The starting design is an antibody Fv directed at a ferredoxin from a Planctomycetota bacterium. Its structures, and every effect on binding described here, are computed rather than measured.

Target: MNAHAGADAVAGWRVIASLAENPPMTISTAWIDEGCIGCGACATVCPQVFVLPMSDAEIAGSARADGLTGTNREQRSALHAHIVAECGDEIEEAAAGCPVDVIRLVA

Starting design: VH: QVQLVQSGAELKKPGSSVKVSCKASGYTSPYYTINWVKQAPGQGLEWIGRIIPGFGFTHYNQDFKDKATLTVDKSTNTAYMELSSLRSEDTAVYYCARNRGNFLGDWGQGTLVTVSS VL: DIQMTQSPSTLSASVGDRVTITCKASENIEIFLSWYQQKPGKAPKLLIYGASNLETGVPSRFSGSGSGTDFTLTISSLQPDDFATYYCGQNYNGLFTFGQGTKVEVK

The two are predicted to dock like this:
């Protein structure tokens, strides 16, 4: 699990506030629509789920229940429960930070 | 919790420009998107565009591409929206908002821009 | 452009009433619809994301339903704090558009 400590002075508060006031969205699946610009922000935020094997972002096969690679746009395979449990904050942040908003999340 | 604090109200003459700021605090991840939304008096919400502070990438509503310019100052974690060639129809409250997933989860308090002769 | 049409534009109601607001998209947006509450002089506040998921801290009397083009926000028993203007918004394609708003006011 990536340590999401935040930059604020009180790490314990930031973690508690993140969990209490702004918990991660409930997420069952994620995919990538057409239009990725290859910026890499999503993979930087959540490398367990997002990868750029060529130039555009994909969902890692190791994160998907179906084990397939690619954007998951057609398959809409669920993410593994342990991935969501470990990386839910980062997955949400990756979608929120996509400049072209092509990372889609469904609860 | 993320807080977005916007600059204060502006009273401007037609033809001038204005630069509204939006500073994020309480959460300093460099990978978040700041959106700008217009609400004219008594009207609904209109999305202007978005910027990623970490990369400076922008995406505009075509209706605003000749009106608004979005920029960021990474050193102060502050996003800016500049409105050019102001006209009376630019009078509105302008909000910055951060995505939560695919939706607008955190909003600034709004900045009233009034364009009056 | 995906156009969002809300109805009604204004709704008069009393405390305790069930309130229903509808939102119709001009094309299929799947579940990428959100509901926002706005009180006079305040910023909008996210209530419901992904058509039916309550944001943290939102009272359970709020619920959302629908998919595709037809969506509903329901307040099961209106409270004094619920008199406000409600907007639906979509982000199916990365280009946010909003309904015109529904003002819920005291009967």
């Amino acid at each position: 699990m990536n340590a999401h400590a935040g930059a604020d002075a009180v790490a314990g508060w930031r973690v508690i506030a993140s969990l209490a006031e702004n918990p991660p969205m409930t997420i069952s699946t994620a995919w990538i629509d057409e239009g990725c610009i290859g910026c890499g922000a999503c993979a930087t935020v959540c490398p367990q789920v997002f990868v750029l094997p060529m130039s555009d972002a994909e969902i890692a096969g190791s994160a998907r229940a179906d084990g397939l690679t690619g954007t998951n746009r057609e398959q809409r395979s669920a993410l593994h429960a342990h991935i969501v449990a470990e990386c839910g904050d980062e997955i949400e942040e990756a979608a929120a930070g996509c400049p072209v908003d092509v990372i889609r999340l469904v609860a | 919790q993320v807080q977005l604090v916007q600059s204060g109200a502006e009273l401007k003459k037609p033809g001038s420009s204005v630069k509204v700021s939006c500073k994020a605090s309480g959460y300093t991840s460099p990978y978040y998107t700041i959106n700008w939304v217009k609400q004219a008096p008594g009207q609904g919400l209109e999305w202007i565009g978005r910027i990623i502070p970490g990369f400076g990438f922008t995406h505009y509503n075509q209706d605003f591409k000749d009106k608004a310019t979005l920029t960021v100052d990474k050193s102060t974690n502050t996003a800016y929206m500049e409105l050019s060639s102001l006209r009376s129809e630019d009078t509105a409250v302008y909000y910055c908002a951060r995505n939560r997933g695919n939706f607008l989860g955190d909003w600034g308090q709004g900045t009233l821009v009034t364009v009056s002769s | 452009d995906i156009q969002m049409t809300q109805s009604p534009s204004t709704l008069s109601a009393s405390v305790g009433d069930r309130v229903t607001i509808t939102c119709k998209a001009s094309e299929n947006i799947e579940i990428f619809l959100s509901w926002y509450q706005q009180k006079p002089g305040k910023a909008p506040k996210l209530l419901i994301y992904g058509a039916s998921n309550l944001e943290t801290g939102v009272p359970s009397r709020f619920s959302g339903s629908g998919s595709g083009t037809d969506f509903t926000l329901t307040i099961s028993s209106l409270q004094p704090d619920d008199f406000a203007t409600y907007y639906c918004g979509q982000n199916y394609n990365g280009l946010f558009t909003f309904g015109q708003g529904t003002k819920v006011e005291v009967k």

Numbering is sequential along each chain. HC and LC mark the binder's heavy and light chains, and unmarked residues belong to the target.

The third HC loop sits centrally, with HC Asn99 against Ala96 and HC Asn102 hydrogen bonding to Asp101, which also engages HC Arg50 and LC Asn91. On one side, HC Tyr31, HC Phe55 and HC Phe57 cover a largely nonpolar patch around Ile37, Ala41 and Pro99. On the other, LC Phe32 rests on Trp31 and Arg104.

## Trial 1

With aspartate in place of HC Asn102 and tryptophan in place of LC Glu30, predicted affinity will probably fall sharply. The asparagine hydrogen bonds to Asp101 and the backbone of Ile103 and Leu105, while the glutamate pairs with Arg76. The variant cannot be placed reliably. Repulsion from Asp101 and loss of the salt bridge are both plausible causes.

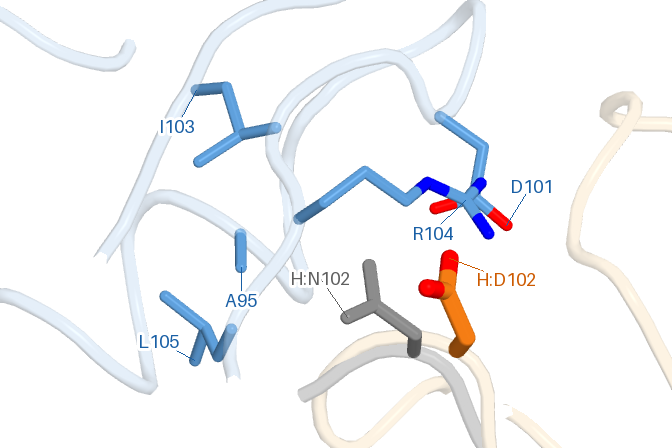
Aspartate in place of HC Asn102, overlaid on the earlier pose near Asp101, Ile103 and Leu105, with the old side chain gray, the new one orange and target residues blue. The close-ups each come from a single predicted structure, whose polar contacts are dashed; the discussion ignores those that don't recur across predictions.

## Trial 2

In the presence of serine in place of HC Gly101, modelled binding appears diminished. The glycine lightly brushes Met25, Glu92, Ala95, Ala96 and Leu105. The variant's position is uncertain, so its contacts offer no explanation.

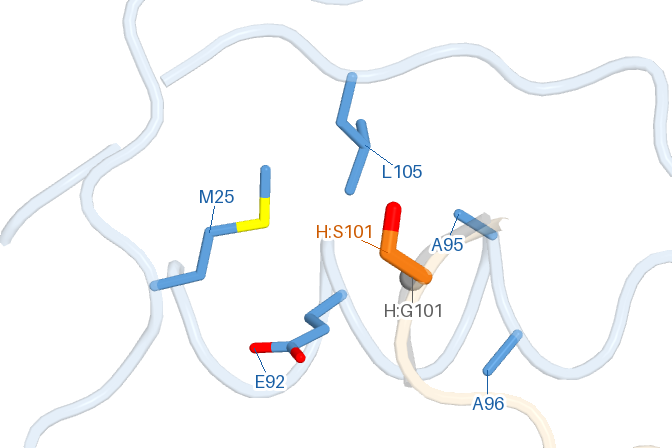
Serine in place of HC Gly101, near Met25, Glu92 and Leu105.

## Trial 3

Arginine in place of HC Asn99, tryptophan in place of HC Arg100 and serine in place of HC Gly101 are predicted to leave the Fv less able to bind. The original loop meets Ala96 through HC Asn99, and Asn22, Glu92 and the Pro23 backbone through HC Arg100. No dependable arrangement emerges for the new loop, leaving the cause open.

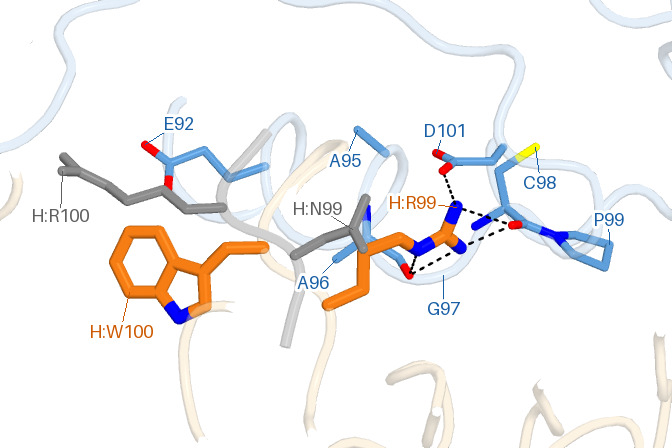
Arginine in place of HC Asn99 and tryptophan in place of HC Arg100, near Glu92, Ala96 and Asp101.

## Trial 4

With glutamine in place of HC Phe55, affinity is expected to decrease. The ring lies against Ala41, and the variant has no clear placement. A polar amide is presumably a poorer cover for this nonpolar spot.

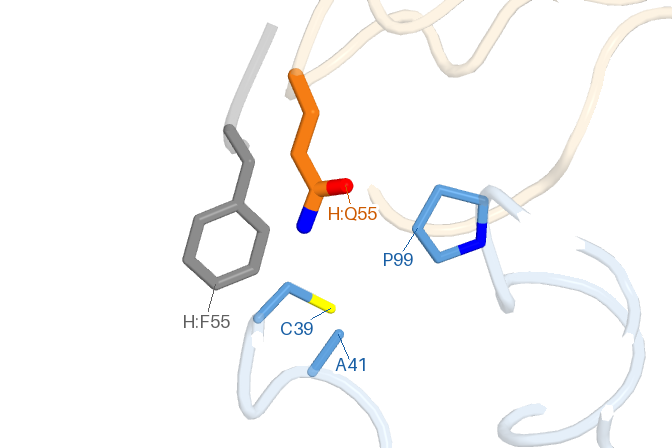
Glutamine in place of HC Phe55, near Cys39, Ala41 and Pro99.

## Trial 5

With arginine in place of HC Asn99, serine in place of HC Gly101 and glycine in place of LC Tyr92, computed binding appears enhanced. The Fv shifts on the target. The arginine keeps the Ala96 contact and adds a salt bridge to Asp101 and a hydrogen bond to the Ala95 backbone, while the serine settles against Leu105. LC position 92 loses its backbone hydrogen bond to Arg104, and HC Arg100 its bond to Pro23.

Since the serine alone is unfavorable, the gain seems to depend on the combination. All three mutations carry forward as the running best.

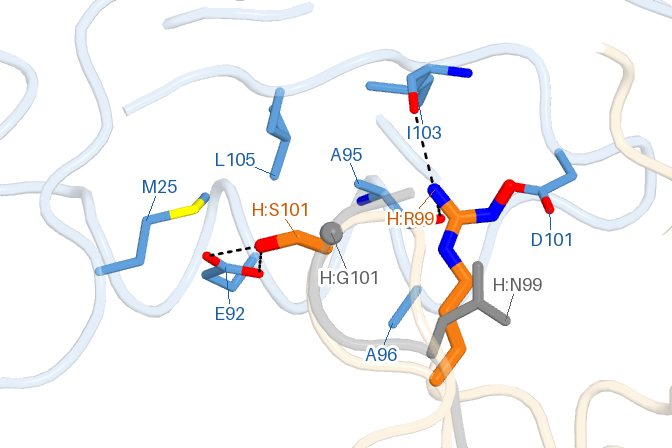
Arginine in place of HC Asn99 and serine in place of HC Gly101, near Ala95, Asp101 and Leu105.

## Trial 6

Valine in place of LC Ile31 is predicted to leave the Fv better able to bind. Isoleucine rests on Val106, which the shorter valine only grazes. Elsewhere, HC Arg98 gains a salt bridge to Glu21, so the benefit may be indirect. The valine joins the running best.

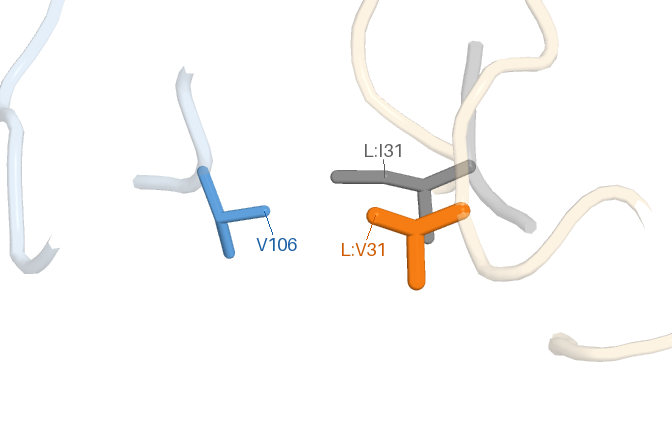
Valine in place of LC Ile31, beside Val106.

## Trial 7

With glycine in place of HC Arg99, aspartate in place of HC Ser101 and leucine in place of LC Asn53, affinity is expected to drop steeply. In the running best, the arginine bonds to Asp101 and the backbone of Ala95, Ala96 and Cys98, the serine meets Leu105, and the asparagine skims Ala107. The variant has no trustworthy placement. Removing a positive charge and adding a negative one probably suits this acidic surface poorly.

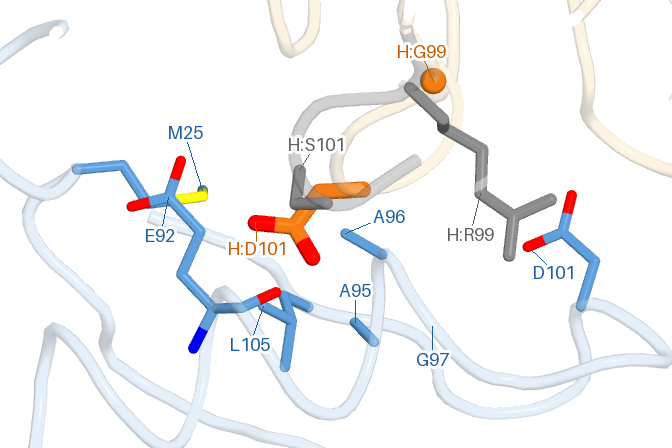
Glycine in place of HC Arg99 and aspartate in place of HC Ser101, overlaid on the earlier pose near Glu92, Asp101 and Leu105.

## Trial 8

In the presence of glutamate in place of HC Arg99, isoleucine in place of HC Arg100 and tryptophan in place of LC Glu30, modelled binding appears greatly diminished. The old residues form salt bridges with Asp101, Glu92 and Arg76, respectively. How the variant sits is unresolved, but none of the replacements can keep those pairings, which may explain the loss.

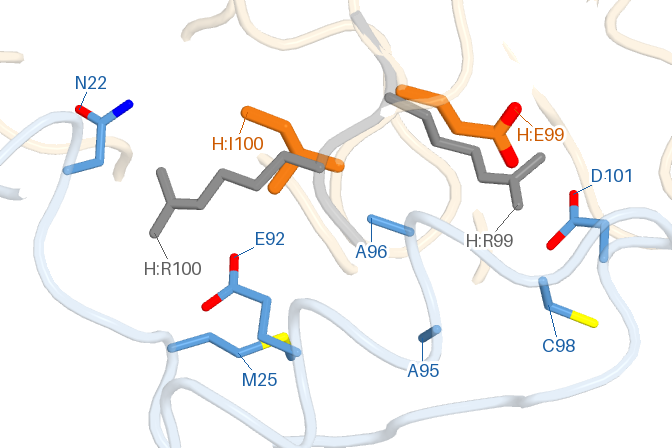
Glutamate in place of HC Arg99 and isoleucine in place of HC Arg100, overlaid on the earlier pose near Glu92 and Asp101.

## Trial 9

Valines in place of LC Thr56 and LC Asn91 are predicted to leave the Fv about as able to bind. The threonine's contact with Pro23 disappears, as do the asparagine's hydrogen bonds to Asp101 and Arg104. HC contacts also rearrange, and new bonds from HC Arg50 to the backbone of Ala96 and Cys98 may compensate. Neither mutation is kept.

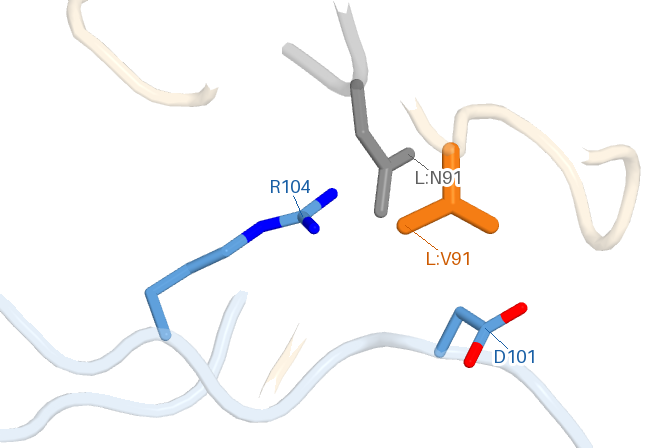
Valine in place of LC Asn91, near Asp101 and Arg104.

## Trial 10

With valines in place of LC Phe32 and LC Asn91 and tyrosine in place of LC Gly92, predicted affinity will probably decrease greatly. All three old residues border Arg104, and the phenylalanine also covers Trp31. The variant's position is unclear. Because LC Val91 is tolerated in the previous trial, the lost ring or the restored tyrosine is the likelier cause.

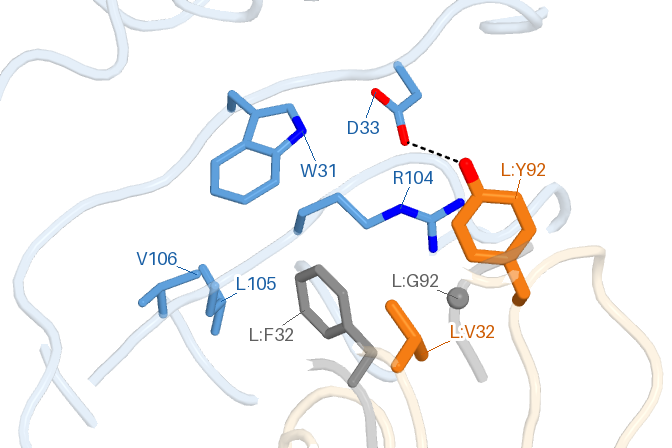
Valine in place of LC Phe32 and tyrosine in place of LC Gly92, near Trp31 and Arg104.

## Trial 11

With glutamine in place of HC Arg99, computed binding appears essentially unaffected. Glutamine stays against Ala96 but lacks the arginine's salt bridge and bonds to the target backbone. HC Arg50 takes over the pairing with Asp101, perhaps covering the loss. The running best keeps arginine.

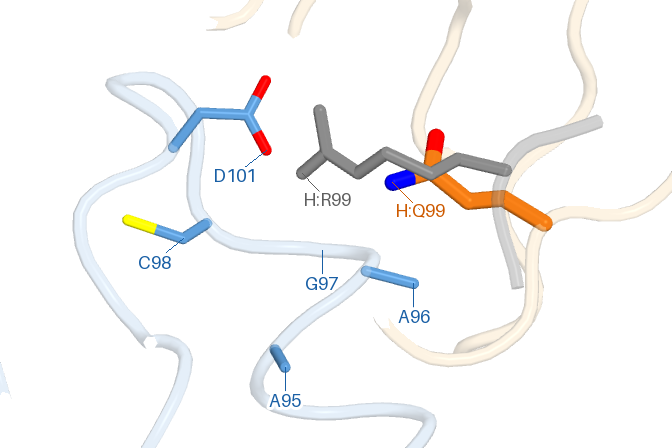
Glutamine in place of HC Arg99, near Ala96 and Asp101.

## Trial 12

Histidine in place of HC Arg100 is expected to leave the Fv roughly as able to bind. Arginine touches Asn22, bonds to the Pro23 backbone and pairs with Glu92, whereas histidine merely brushes Glu92. Those arginine contacts therefore seem dispensable. The running best is unchanged.

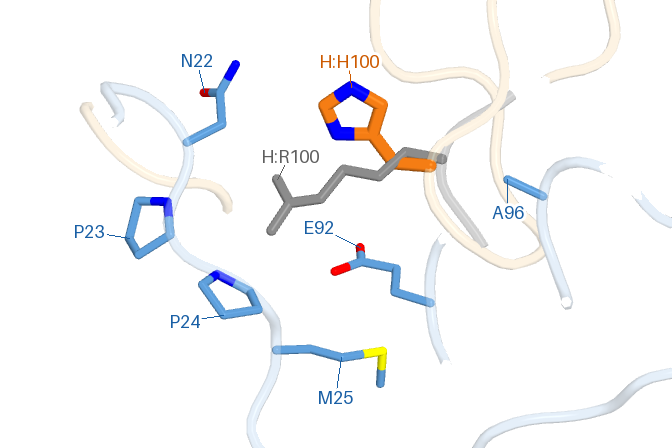
Histidine in place of HC Arg100, near Asn22, Pro23 and Glu92.

## Trial 13

With tyrosine in place of HC Arg99, affinity is predicted to fall sharply. Tyrosine still meets Ala96 and hydrogen bonds to Asp101, but loses the salt bridge and backbone bonds. The contacts of HC Arg98 with Glu21 and HC Asn102 with Arg104 also go. Since glutamine is tolerated, lost charge alone is an unlikely cause, and the rigid ring may fit badly. Arginine stays.

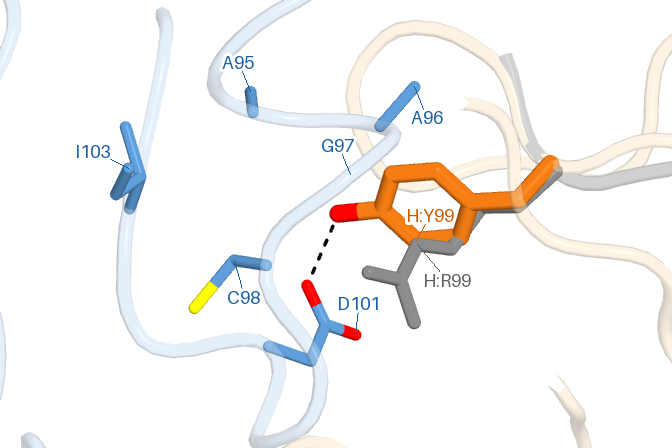
Tyrosine in place of HC Arg99, near Ala96, Asp101 and Ile103.

## Trial 14

In the presence of tryptophan in place of HC Arg100 and glutamate in place of LC Leu95, modelled binding appears enhanced. Tryptophan trades the arginine's polar bonds for packing against Met25 and Glu92, and a broad ring plausibly suits the methionine. Neither residue at LC position 95 touches the target consistently, though an indirect contribution is possible. Both mutations enter the running best.

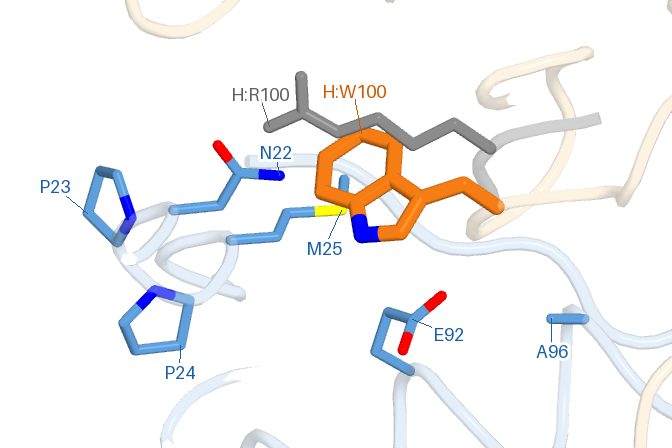
Tryptophan in place of HC Arg100, near Met25 and Glu92.

## Trial 15

Tyrosine in place of HC Arg98, isoleucine in place of HC Arg99 and alanine in place of HC Ser101 are predicted to leave the Fv far less able to bind. HC position 98 has no lasting target contact before or after. Isoleucine retains only the Ala96 contact, and alanine lacks the bond from the serine's backbone to Glu92. The Fv shifts, and HC Arg50 releases the Pro99 backbone. The thinner polar network may be responsible, and the mutations are dropped.

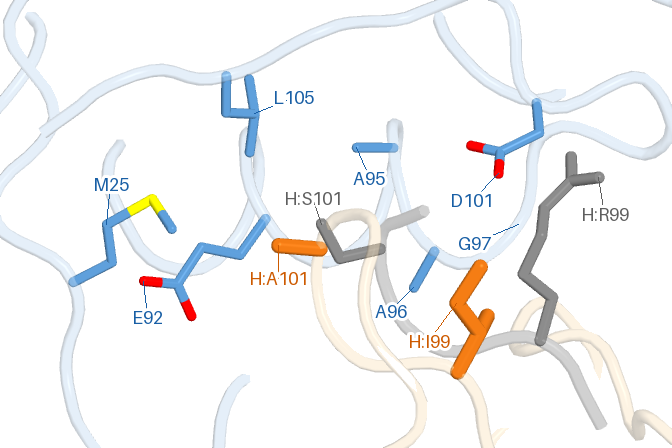
Isoleucine in place of HC Arg99 and alanine in place of HC Ser101, near Glu92, Ala96 and Asp101.

## The final design

The best design overall comes from trial 14 and is predicted to bind far better than the start, with a confidently modelled interface. Its new residues are HC Arg99, HC Trp100, HC Ser101, LC Val31, LC Gly92 and LC Glu95.

Final design: VH: QVQLVQSGAELKKPGSSVKVSCKASGYTSPYYTINWVKQAPGQGLEWIGRIIPGFGFTHYNQDFKDKATLTVDKSTNTAYMELSSLRSEDTAVYYCARRWSNFLGDWGQGTLVTVSS VL: DIQMTQSPSTLSASVGDRVTITCKASENIEVFLSWYQQKPGKAPKLLIYGASNLETGVPSRFSGSGSGTDFTLTISSLQPDDFATYYCGQNGNGEFTFGQGTKVEVK

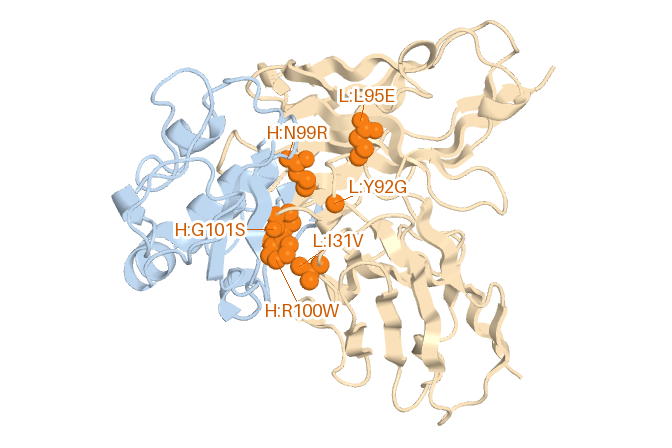
The final complex, with the target pale blue, the binder pale orange and side chains that differ from the start as orange spheres.

## What the target wants

The predictions favor hydrogen bond donors around Asp101 and the nearby target backbone: asparagine at HC position 102, and a long, flexible polar side chain, arginine or glutamine, at HC position 99. On the flanks they favor aromatic rings, with HC Phe55 on Ala41, HC Trp100 on Met25 and LC Phe32 on Trp31 and Arg104, although only the first is tested alone. LC Thr56 and LC Asn91 appear more forgiving.

They disfavor tyrosine at HC position 99 and glutamine at HC position 55. Combined mutations also argue against acidic residues at HC positions 99, 101 and 102, and against breaking the salt bridge between LC Glu30 and Arg76. Context matters too: the final HC mutations are unfavorable with the starting LC in trial 3, so the predictions favor this loop together with changes in the neighboring LC loops.